Our target is a cysteine-rich secretory protein family protein from Fibrobacter, possibly a single domain of it: MEPLTLAPEEKQTCTDKQAGDDLAENKAHGHFGACGEGAQNSGPNFNTSWRKTAIEVSDAYLKMMWEDEKALVTSGERDPNKDEDYSYIGHYLNMKGNYKTVACGITLSEDGKKGWFNVNFFRK

Our starting binder is a nanobody of 115 residues: EVQLVESGGGLVQAGESLRLSCAASGSSLRLYFMGWYRQPPGKQREGVAAILGRDTTDYAESVKGRFAISKANAKNTVYLQMNSLRPEDTAVYYCKVQNDYGEYWGQGTQVTVSS

A model of the two together, with the target as the first chain:
Amino acid sequence: MEPLTLAPEEKQTCTDKQAGDDLAENKAHGHFGACGEGAQNSGPNFNTSWRKTAIEVSDAYLKMMWEDEKALVTSGERDPNKDEDYSYIGHYLNMKGNYKTVACGITLSEDGKKGWFNVNFFRK
Amino acid sequence: EVQLVESGGGLVQAGESLRLSCAASGSSLRLYFMGWYRQPPGKQREGVAAILGRDTTDYAESVKGRFAISKANAKNTVYLQMNSLRPEDTAVYYCKVQNDYGEYWGQGTQVTVSS
Repeated sequence: MEPLTLAPEEKQTCTDKQAGDDLAENKAHGHFGACGEGAQNSGPNFNTSWRKTAIEVSDAYLKMMWEDEKALVTSGERDPNKDEDYSYIGHYLNMKGNYKTVACGITLSEDGKKGWFNVNFFRK
Repeated sequence: EVQLVESGGGLVQAGESLRLSCAASGSSLRLYFMGWYRQPPGKQREGVAAILGRDTTDYAESVKGRFAISKANAKNTVYLQMNSLRPEDTAVYYCKVQNDYGEYWGQGTQVTVSS
């Protein structure tokens, strides 16, 4: 498995806009596919009212997505080959999958109290 | 749905310690946020301490170094260790958690610190 690299700038810009659109409609994955992504991890409505930055909060959530969901797979509790288990381990599977590039989009609400991040995975 | 049960509040003298507990039960217990807020008399509710994701902590400046947040994942329980309490820490303390579907609040537990 090769490491992910950053997608081109237009994909980054598209992913930022997509996060803003999803926040405005309050709908996770609400614009999935808009940037040509094959998969998406999303952190809707994350809390920004603390001394941590939006990037630090999104990183903390992403670490949980990876580590906790990986543990469900390695323990045998969830099966990566069963479609019904995707809702439990899909963030981990997207991060582990055969994607080549990634774009990250982050936006804040107008009052600054919450945020939204999308991580789009691309095969090119 | 998540239900929260807070405990550990009470009346103490300045300089003493208390430990608050908040146990979460119900469904959808993948909790991305577990934290404590407080509402001092006559004031708005304010953030105190939180765990973001697995182990990233954040604290209000006024409690940093005196309060410590921790959790026991096997029990879906978050704790707030409050040391060196001051009269200005007097408040109703509320537990808040977040999962994929929304946020949930406890009913509150009173902490009173006498001088």

Residues are numbered sequentially along each chain, with no antibody numbering scheme. Every structure here is computed, and every verdict on binding is a prediction rather than a measurement.

The site spans helices bearing the target's Tyr61, Met64, Asp68 and Glu69, strand residues including Asn47, and a loop carrying Trp50 and Arg51. At the outset, the binder's CDR1 loop reaches Glu69 and Met64, while CDR2 runs from Asp68 across to Trp50 and Arg51. We try one mutation at a time, always on the running best.

## Trial 1: L52G

With L52G in CDR2, predicted binding is sharply reduced. The binder's Leu52 rests against the target's Lys52, and with glycine there the binder has no reliable pose. Removing the side chain probably costs both nonpolar surface and some of the loop's stiffness.

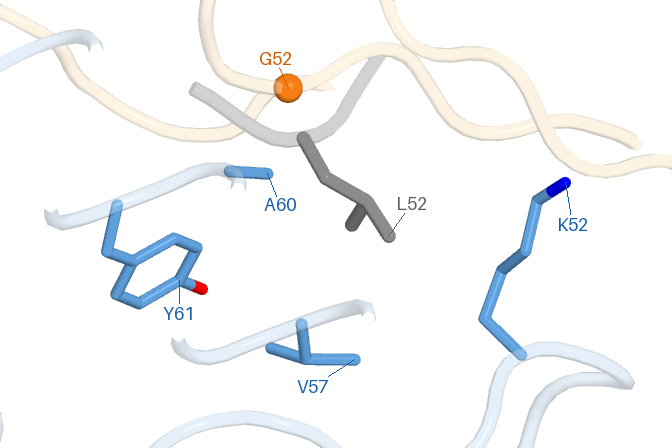
L52G, overlaid on the earlier pose near target Lys52, Ala60 and Tyr61, with the old side chain gray, the new residue orange and target residues blue. In every panel, a dashed line is a polar contact in that particular model; the text follows the consensus of the predictions, so the two can differ.

## Trial 2: F33I

Next comes F33I in CDR1, and predicted binding is reduced. Phenylalanine lies against the target's Asn47, but the isoleucine variant cannot be placed with confidence. Both residues are hydrophobic, so shape may be the issue: isoleucine branches right beside the backbone.

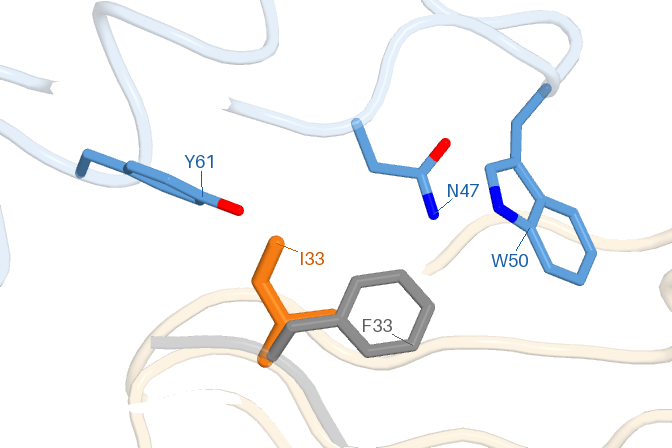
F33I, overlaid on the earlier pose near target Asn47, Trp50 and Tyr61.

## Trial 3: R30Q

R30Q, also in CDR1, improves predicted binding. Arginine forms a salt bridge with the target's Glu69 and a hydrogen bond to the backbone of Tyr88. Glutamine hydrogen-bonds to both, lies against Tyr88, and adds a main-chain bond with the target's Ser87. The binder's Ser28 and Leu29 now reach Ser87 too, although its Phe33 leaves target Asn47.

The shorter, neutral side chain seems to let the loop settle closer, which may be worth more than the salt bridge. We carry R30Q forward.

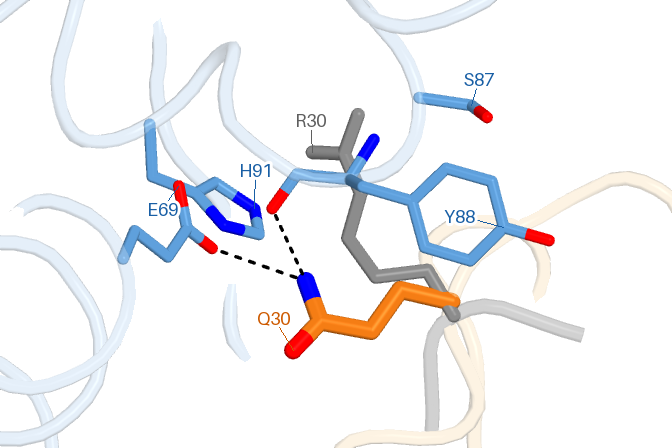
R30Q, with the old binder overlaid on the new pose near target Glu69, Ser87, Tyr88 and His91.

## Trial 4: L29G

Predicted binding is improved by L29G, one position earlier in CDR1. Leucine leans on the target's Ser87, whereas glycine only grazes Ser87 and Tyr88. Farther off, the binder's Asp58 switches its salt bridge from target Arg51 to Lys52. These contacts do not explain the gain, though glycine may let the loop bend more comfortably. L29G joins the running best.

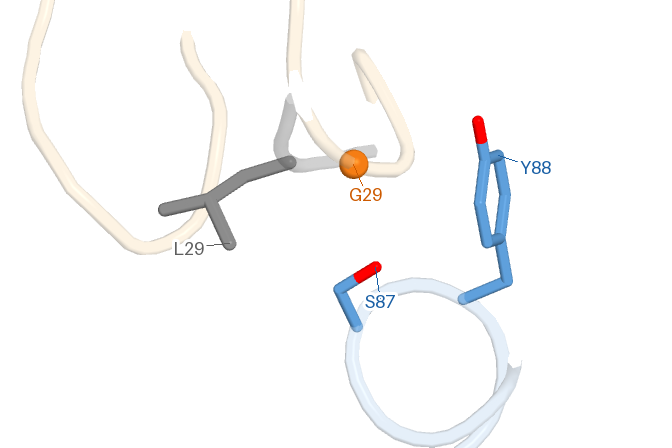
L29G beside target Ser87 and Tyr88.

## Trial 5: Y32V

When we try Y32V in CDR1, predicted binding is reduced. The binder's Tyr32 touches both Met64 and His91 on the target's helices. Valine keeps Met64 but loses His91, and the backbone hydrogen bond between binder Ser28 and target Ser87 disappears. Valine is probably too short to span this surface.

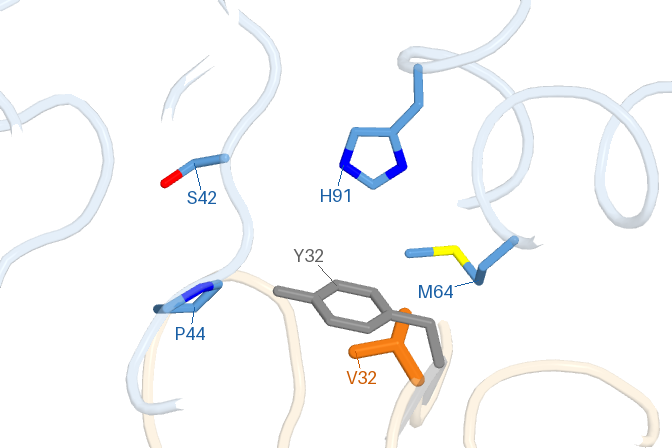
Y32V among target Ser42, Pro44, Met64 and His91.

## Trial 6: Y32Q

Y32Q puts a polar residue at the same position and reduces predicted binding. Glutamine stays against the target's Met64 and finds a hydrogen bond to the backbone of Ser42. Yet target His91 is lost again, as is the bond from binder Ser28 to target Ser87. A new hydrogen bond apparently cannot replace a broad ring.

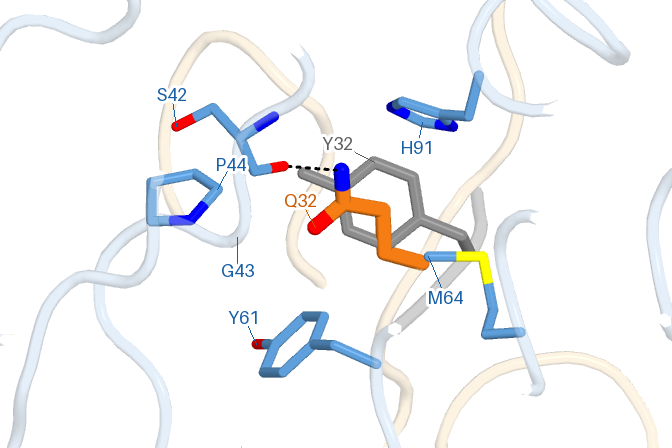
Y32Q among target Ser42, Tyr61, Met64 and His91.

## Trial 7: Y32I

With Y32I, predicted binding is greatly reduced. Isoleucine sits against the target's Tyr61 and Met64, again without His91. The binder's Ser28 loses its bond to target Ser87, and its Gln30 loses the hydrogen bonds to target Glu69 and Tyr88. Together, these substitutions suggest that tyrosine's reach to His91 helps seat the whole of CDR1, so Tyr32 stays.

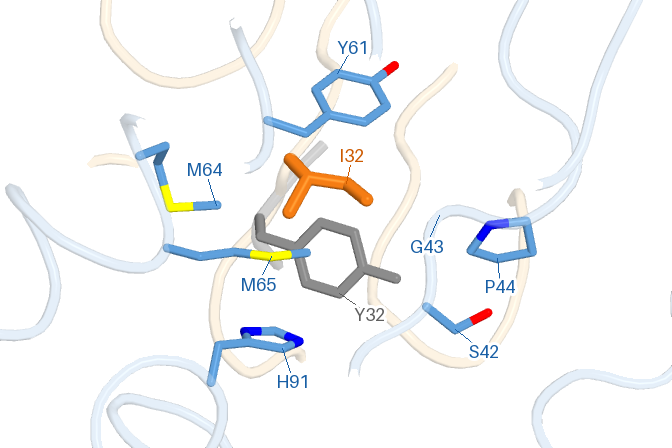
Y32I among target Tyr61, Met64, Met65 and His91.

## Trial 8: E103D

In CDR3, E103D leaves predicted binding reduced. Locally we might expect otherwise, since glutamate only brushes the target's Asn45, while aspartate presses against it and forms a hydrogen bond. But binder Gln30 loses its bond to target Glu69, and binder Asp55 its salt bridge to target Lys63. The shorter acid may win its contact at the expense of the fit elsewhere.

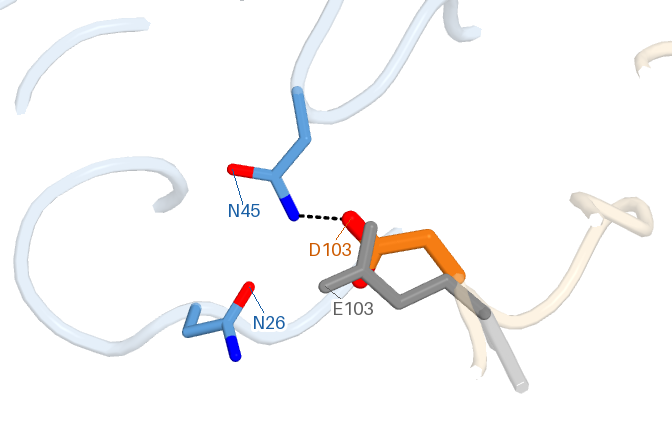
E103D near target Asn26 and Asn45.

## Trial 9: S28L

Back in CDR1, predicted binding is strongly reduced by S28L. Ser28 makes a backbone hydrogen bond to the target's Ser87, whereas leucine merely skims Tyr88. The binder shifts on the target, with Gln30 losing its hydrogen bonds and Leu52 leaving target Ala60. A bulky hydrophobic residue seems to disturb the loop's placement.

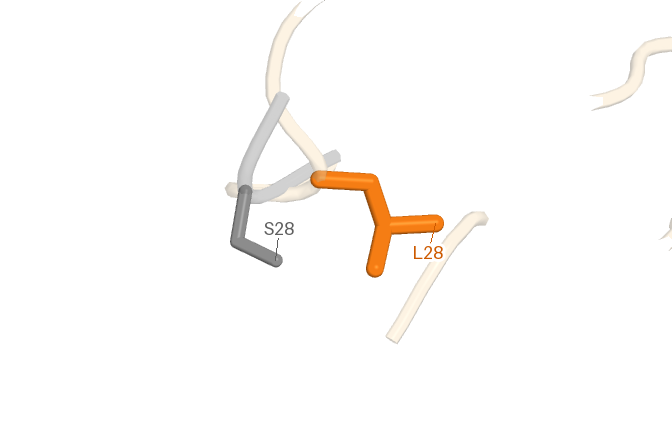
S28L, with the old binder overlaid on the new pose and no target residue close enough to draw.

## Trial 10: G53R

G53R in CDR2 reduces predicted binding by a wide margin. Glycine makes only glancing contact with the target's Met64 and Asp68, and the arginine variant has no dependable pose. A positive charge near Asp68 sounds attractive, but there may be no room for it, or the turn may need glycine's backbone freedom.

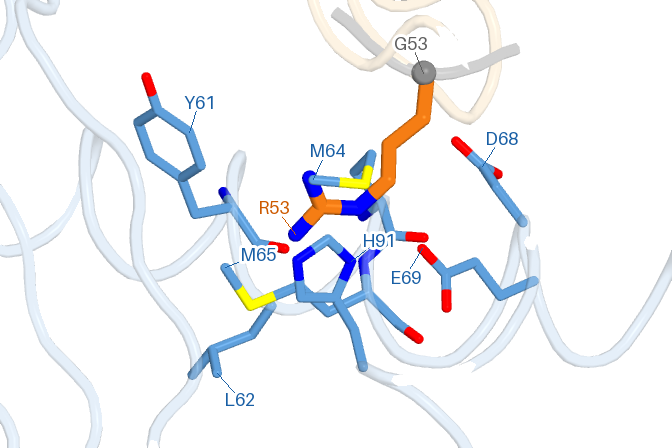
G53R, overlaid on the earlier pose near target Tyr61, Met64, Asp68 and Glu69.

## Trial 11: G102D

For G102D in CDR3, predicted binding is improved. Neither glycine nor aspartate holds a steady contact with the target here. However, the binder's neighbouring Asp100 and Tyr101 now meet target His29. Binder Asp58 also returns from target Lys52 to Arg51, while Ser28 loses its bond to target Ser87.

The benefit looks indirect, perhaps because replacing glycine steadies CDR3 in a useful shape. We keep G102D.

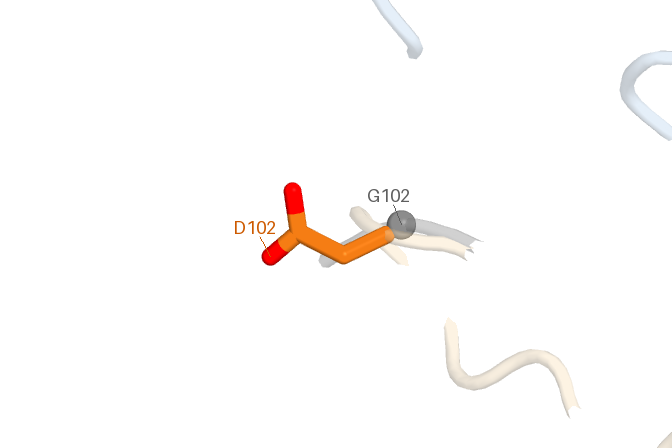
G102D, with no target residue close enough to draw.

## Trial 12: Y101R

Y101R, next door in CDR3, leaves predicted binding essentially unchanged. Tyrosine rests on the target's His29, while arginine only brushes Ala28 and His29. Elsewhere, binder Arg54 gains a salt bridge with target Asp68. Either the changes offset each other or the ring contributes little. The running best keeps Tyr101.

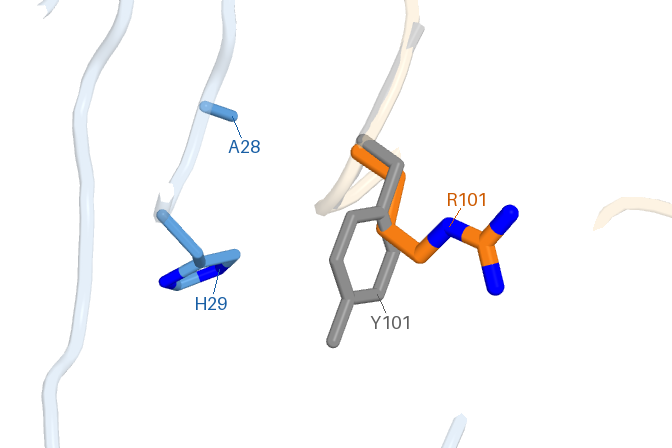
Y101R beside target Ala28 and His29.

## Trial 13: R54W

Predicted binding is severely reduced with R54W in CDR2. The binder's Arg54 lies against the target's Asp68 and makes a backbone hydrogen bond to it. With tryptophan, no trustworthy pose emerges. A flexible, positive side chain plausibly suits this acidic spot much better than a rigid, neutral one.

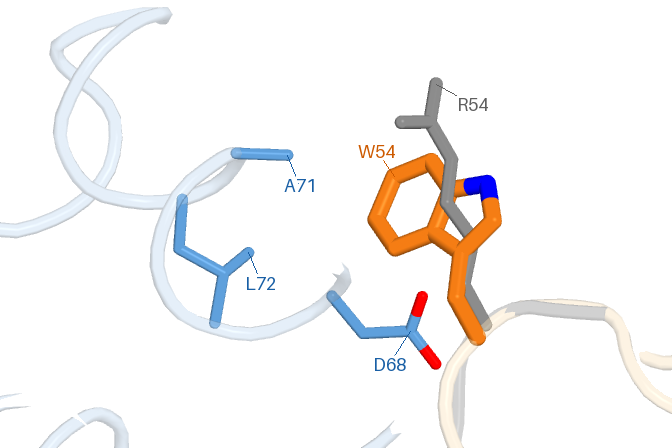
R54W, overlaid on the earlier pose near target Asp68, Ala71 and Leu72.

## Trial 14: Y59F

After Y59F, at the end of CDR2, predicted binding is about the same. Both rings only graze the target's Trp50, so the tyrosine hydroxyl appears dispensable. With nothing gained, Tyr59 remains.

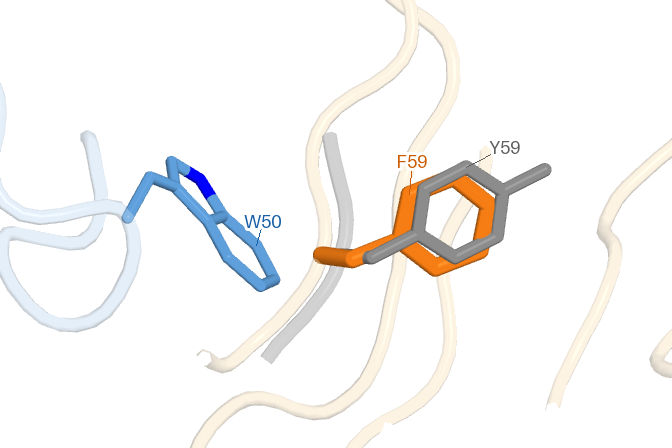
Y59F beside target Trp50.

## Trial 15: F33D

We return to CDR1 with F33D, and predicted binding is improved. By now Phe33 has no steady target contact, and aspartate only lightly touches the target's Pro44 and Tyr61. The gains lie elsewhere: binder Tyr32 settles against target Pro44 and hydrogen-bonds to the Ser42 backbone, and binder Arg54 forms a salt bridge with target Asp68. Binder Gln98 gives up a bond to the Pro44 backbone.

A small polar residue may let its neighbours fit better than an idle ring does. F33D enters the running best.

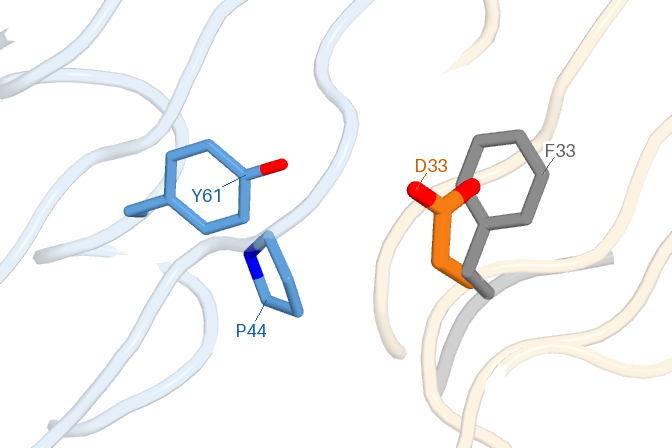
F33D near target Pro44 and Tyr61.

## Trial 16: Y59I

Y59I in CDR2 gives reduced predicted binding. Like tyrosine, isoleucine hardly touches the target's Trp50, so the local contact explains little. Farther away, binder Tyr32 leaves target Pro44, and Arg54 loses its salt bridge to target Asp68. Since phenylalanine is tolerated here, an aromatic ring may support the binder's own structure.

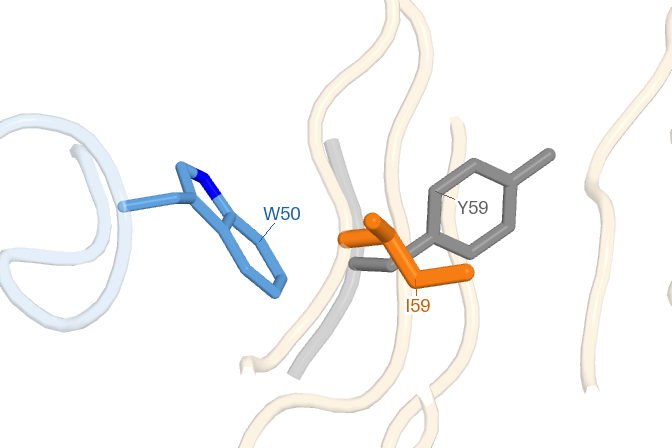
Y59I beside target Trp50.

## Trial 17: Y101D

With Y101D in CDR3, predicted binding is effectively unchanged. Aspartate loses tyrosine's contact with the target's His29 but retains the main-chain hydrogen bond with Ala28. Aromatic, positive and negative residues have now fared alike here, suggesting that the side chain matters little. We stay with Tyr101.

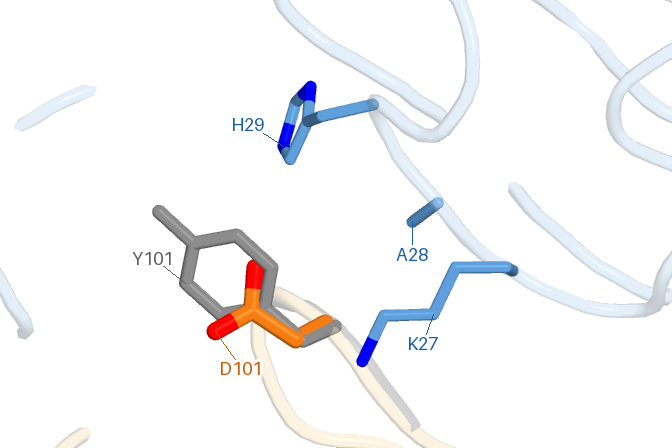
Y101D near target Lys27, Ala28 and His29.

## Trial 18: A50L

The CDR2 mutation A50L reduces predicted binding. Alanine and leucine both sit against the target's Trp50. With leucine, however, binder Tyr32 loses target Ser42 and Pro44, and the framework residue Gln44 loses its hydrogen bond to target Lys113. The extra bulk probably nudges the binder away from these partners.

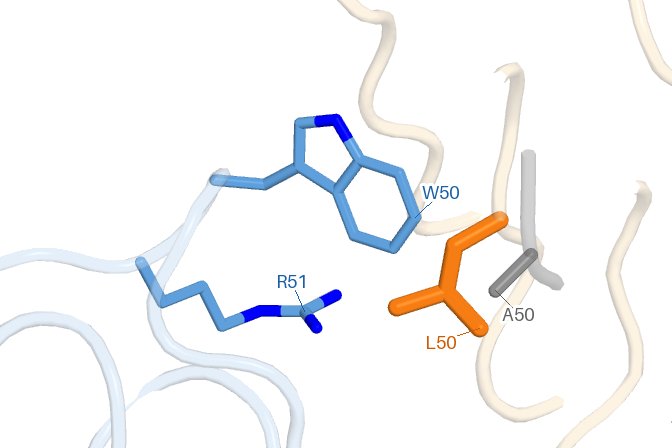
A50L beside target Trp50 and Arg51.

## Trial 19: D33I

Under D33I in CDR1, predicted binding is heavily reduced. Isoleucine makes fuller contact with the target's Tyr61 than aspartate does. Yet binder Arg54 loses its salt bridge to target Asp68, Asp58 trades target Arg51 for Lys52, and Gln98 leaves target Pro44. Isoleucine has now fared worse than both phenylalanine and aspartate, which suggests that its branched, nonpolar shape fits poorly here.

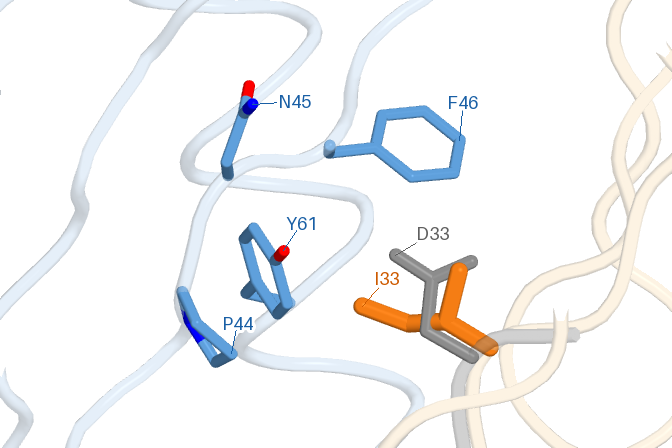
D33I among target Pro44, Asn45, Phe46 and Tyr61.

## What this target wants

The overall best design carries L29G, R30Q, F33D and G102D: EVQLVESGGGLVQAGESLRLSCAASGSSGQLYDMGWYRQPPGKQREGVAAILGRDTTDYAESVKGRFAISKANAKNTVYLQMNSLRPEDTAVYYCKVQNDYDEYWGQGTQVTVSS

Its predicted binding is greatly improved over the start, and its interface is modelled with confidence.

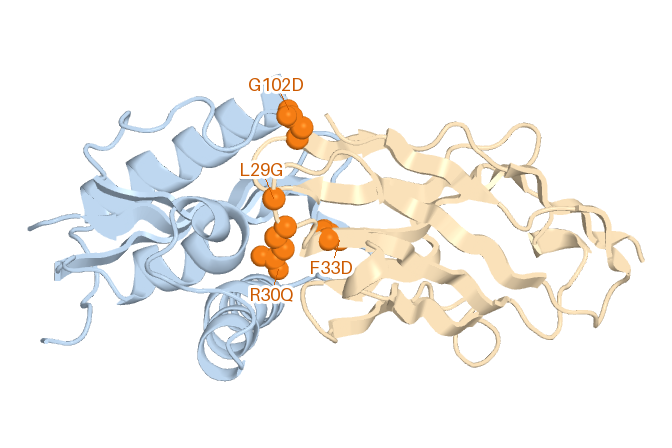
The final complex, with the target pale blue, the binder pale orange and the side chains that differ from the start as orange spheres.

In CDR1, the predictions favor glutamine at 30, hydrogen-bonded to the target's Glu69, Ser87 and Tyr88. They favor tyrosine at 32, spanning target Pro44, Met64 and His91 and bonding to the Ser42 backbone. Around these anchors, small residues do best: Ser28, Gly29 and Asp33.

In CDR2, they favor hydrophobic Leu52 against the target's Ala60, Tyr61 and Met64, glycine at 53, and positive Arg54 opposite target Asp68. Little Ala50 suits target Trp50, and position 59 prefers an aromatic ring. The binder's Asp55 and Asp58 pair with target Lys63 and Arg51, though neither position is tested directly.

In CDR3, the favored surface is polar and acidic. The binder's Gln98 meets target Pro44 and Asn45, Asp100 bonds to His29 and His91, and Glu103 bonds to Asn26 and Asn45. In the final model, binder Asp102 also forms a salt bridge with target Lys27. Position 101 accepts varied side chains.

The predictions argue against added bulk at binder positions 28, 50 and 53, tryptophan at 54, isoleucine at 33 or 59, and shortening Tyr32, Leu52 or Glu103. Above all, they favor residues that preserve the fit of the whole interface, since a new local contact often comes with losses elsewhere.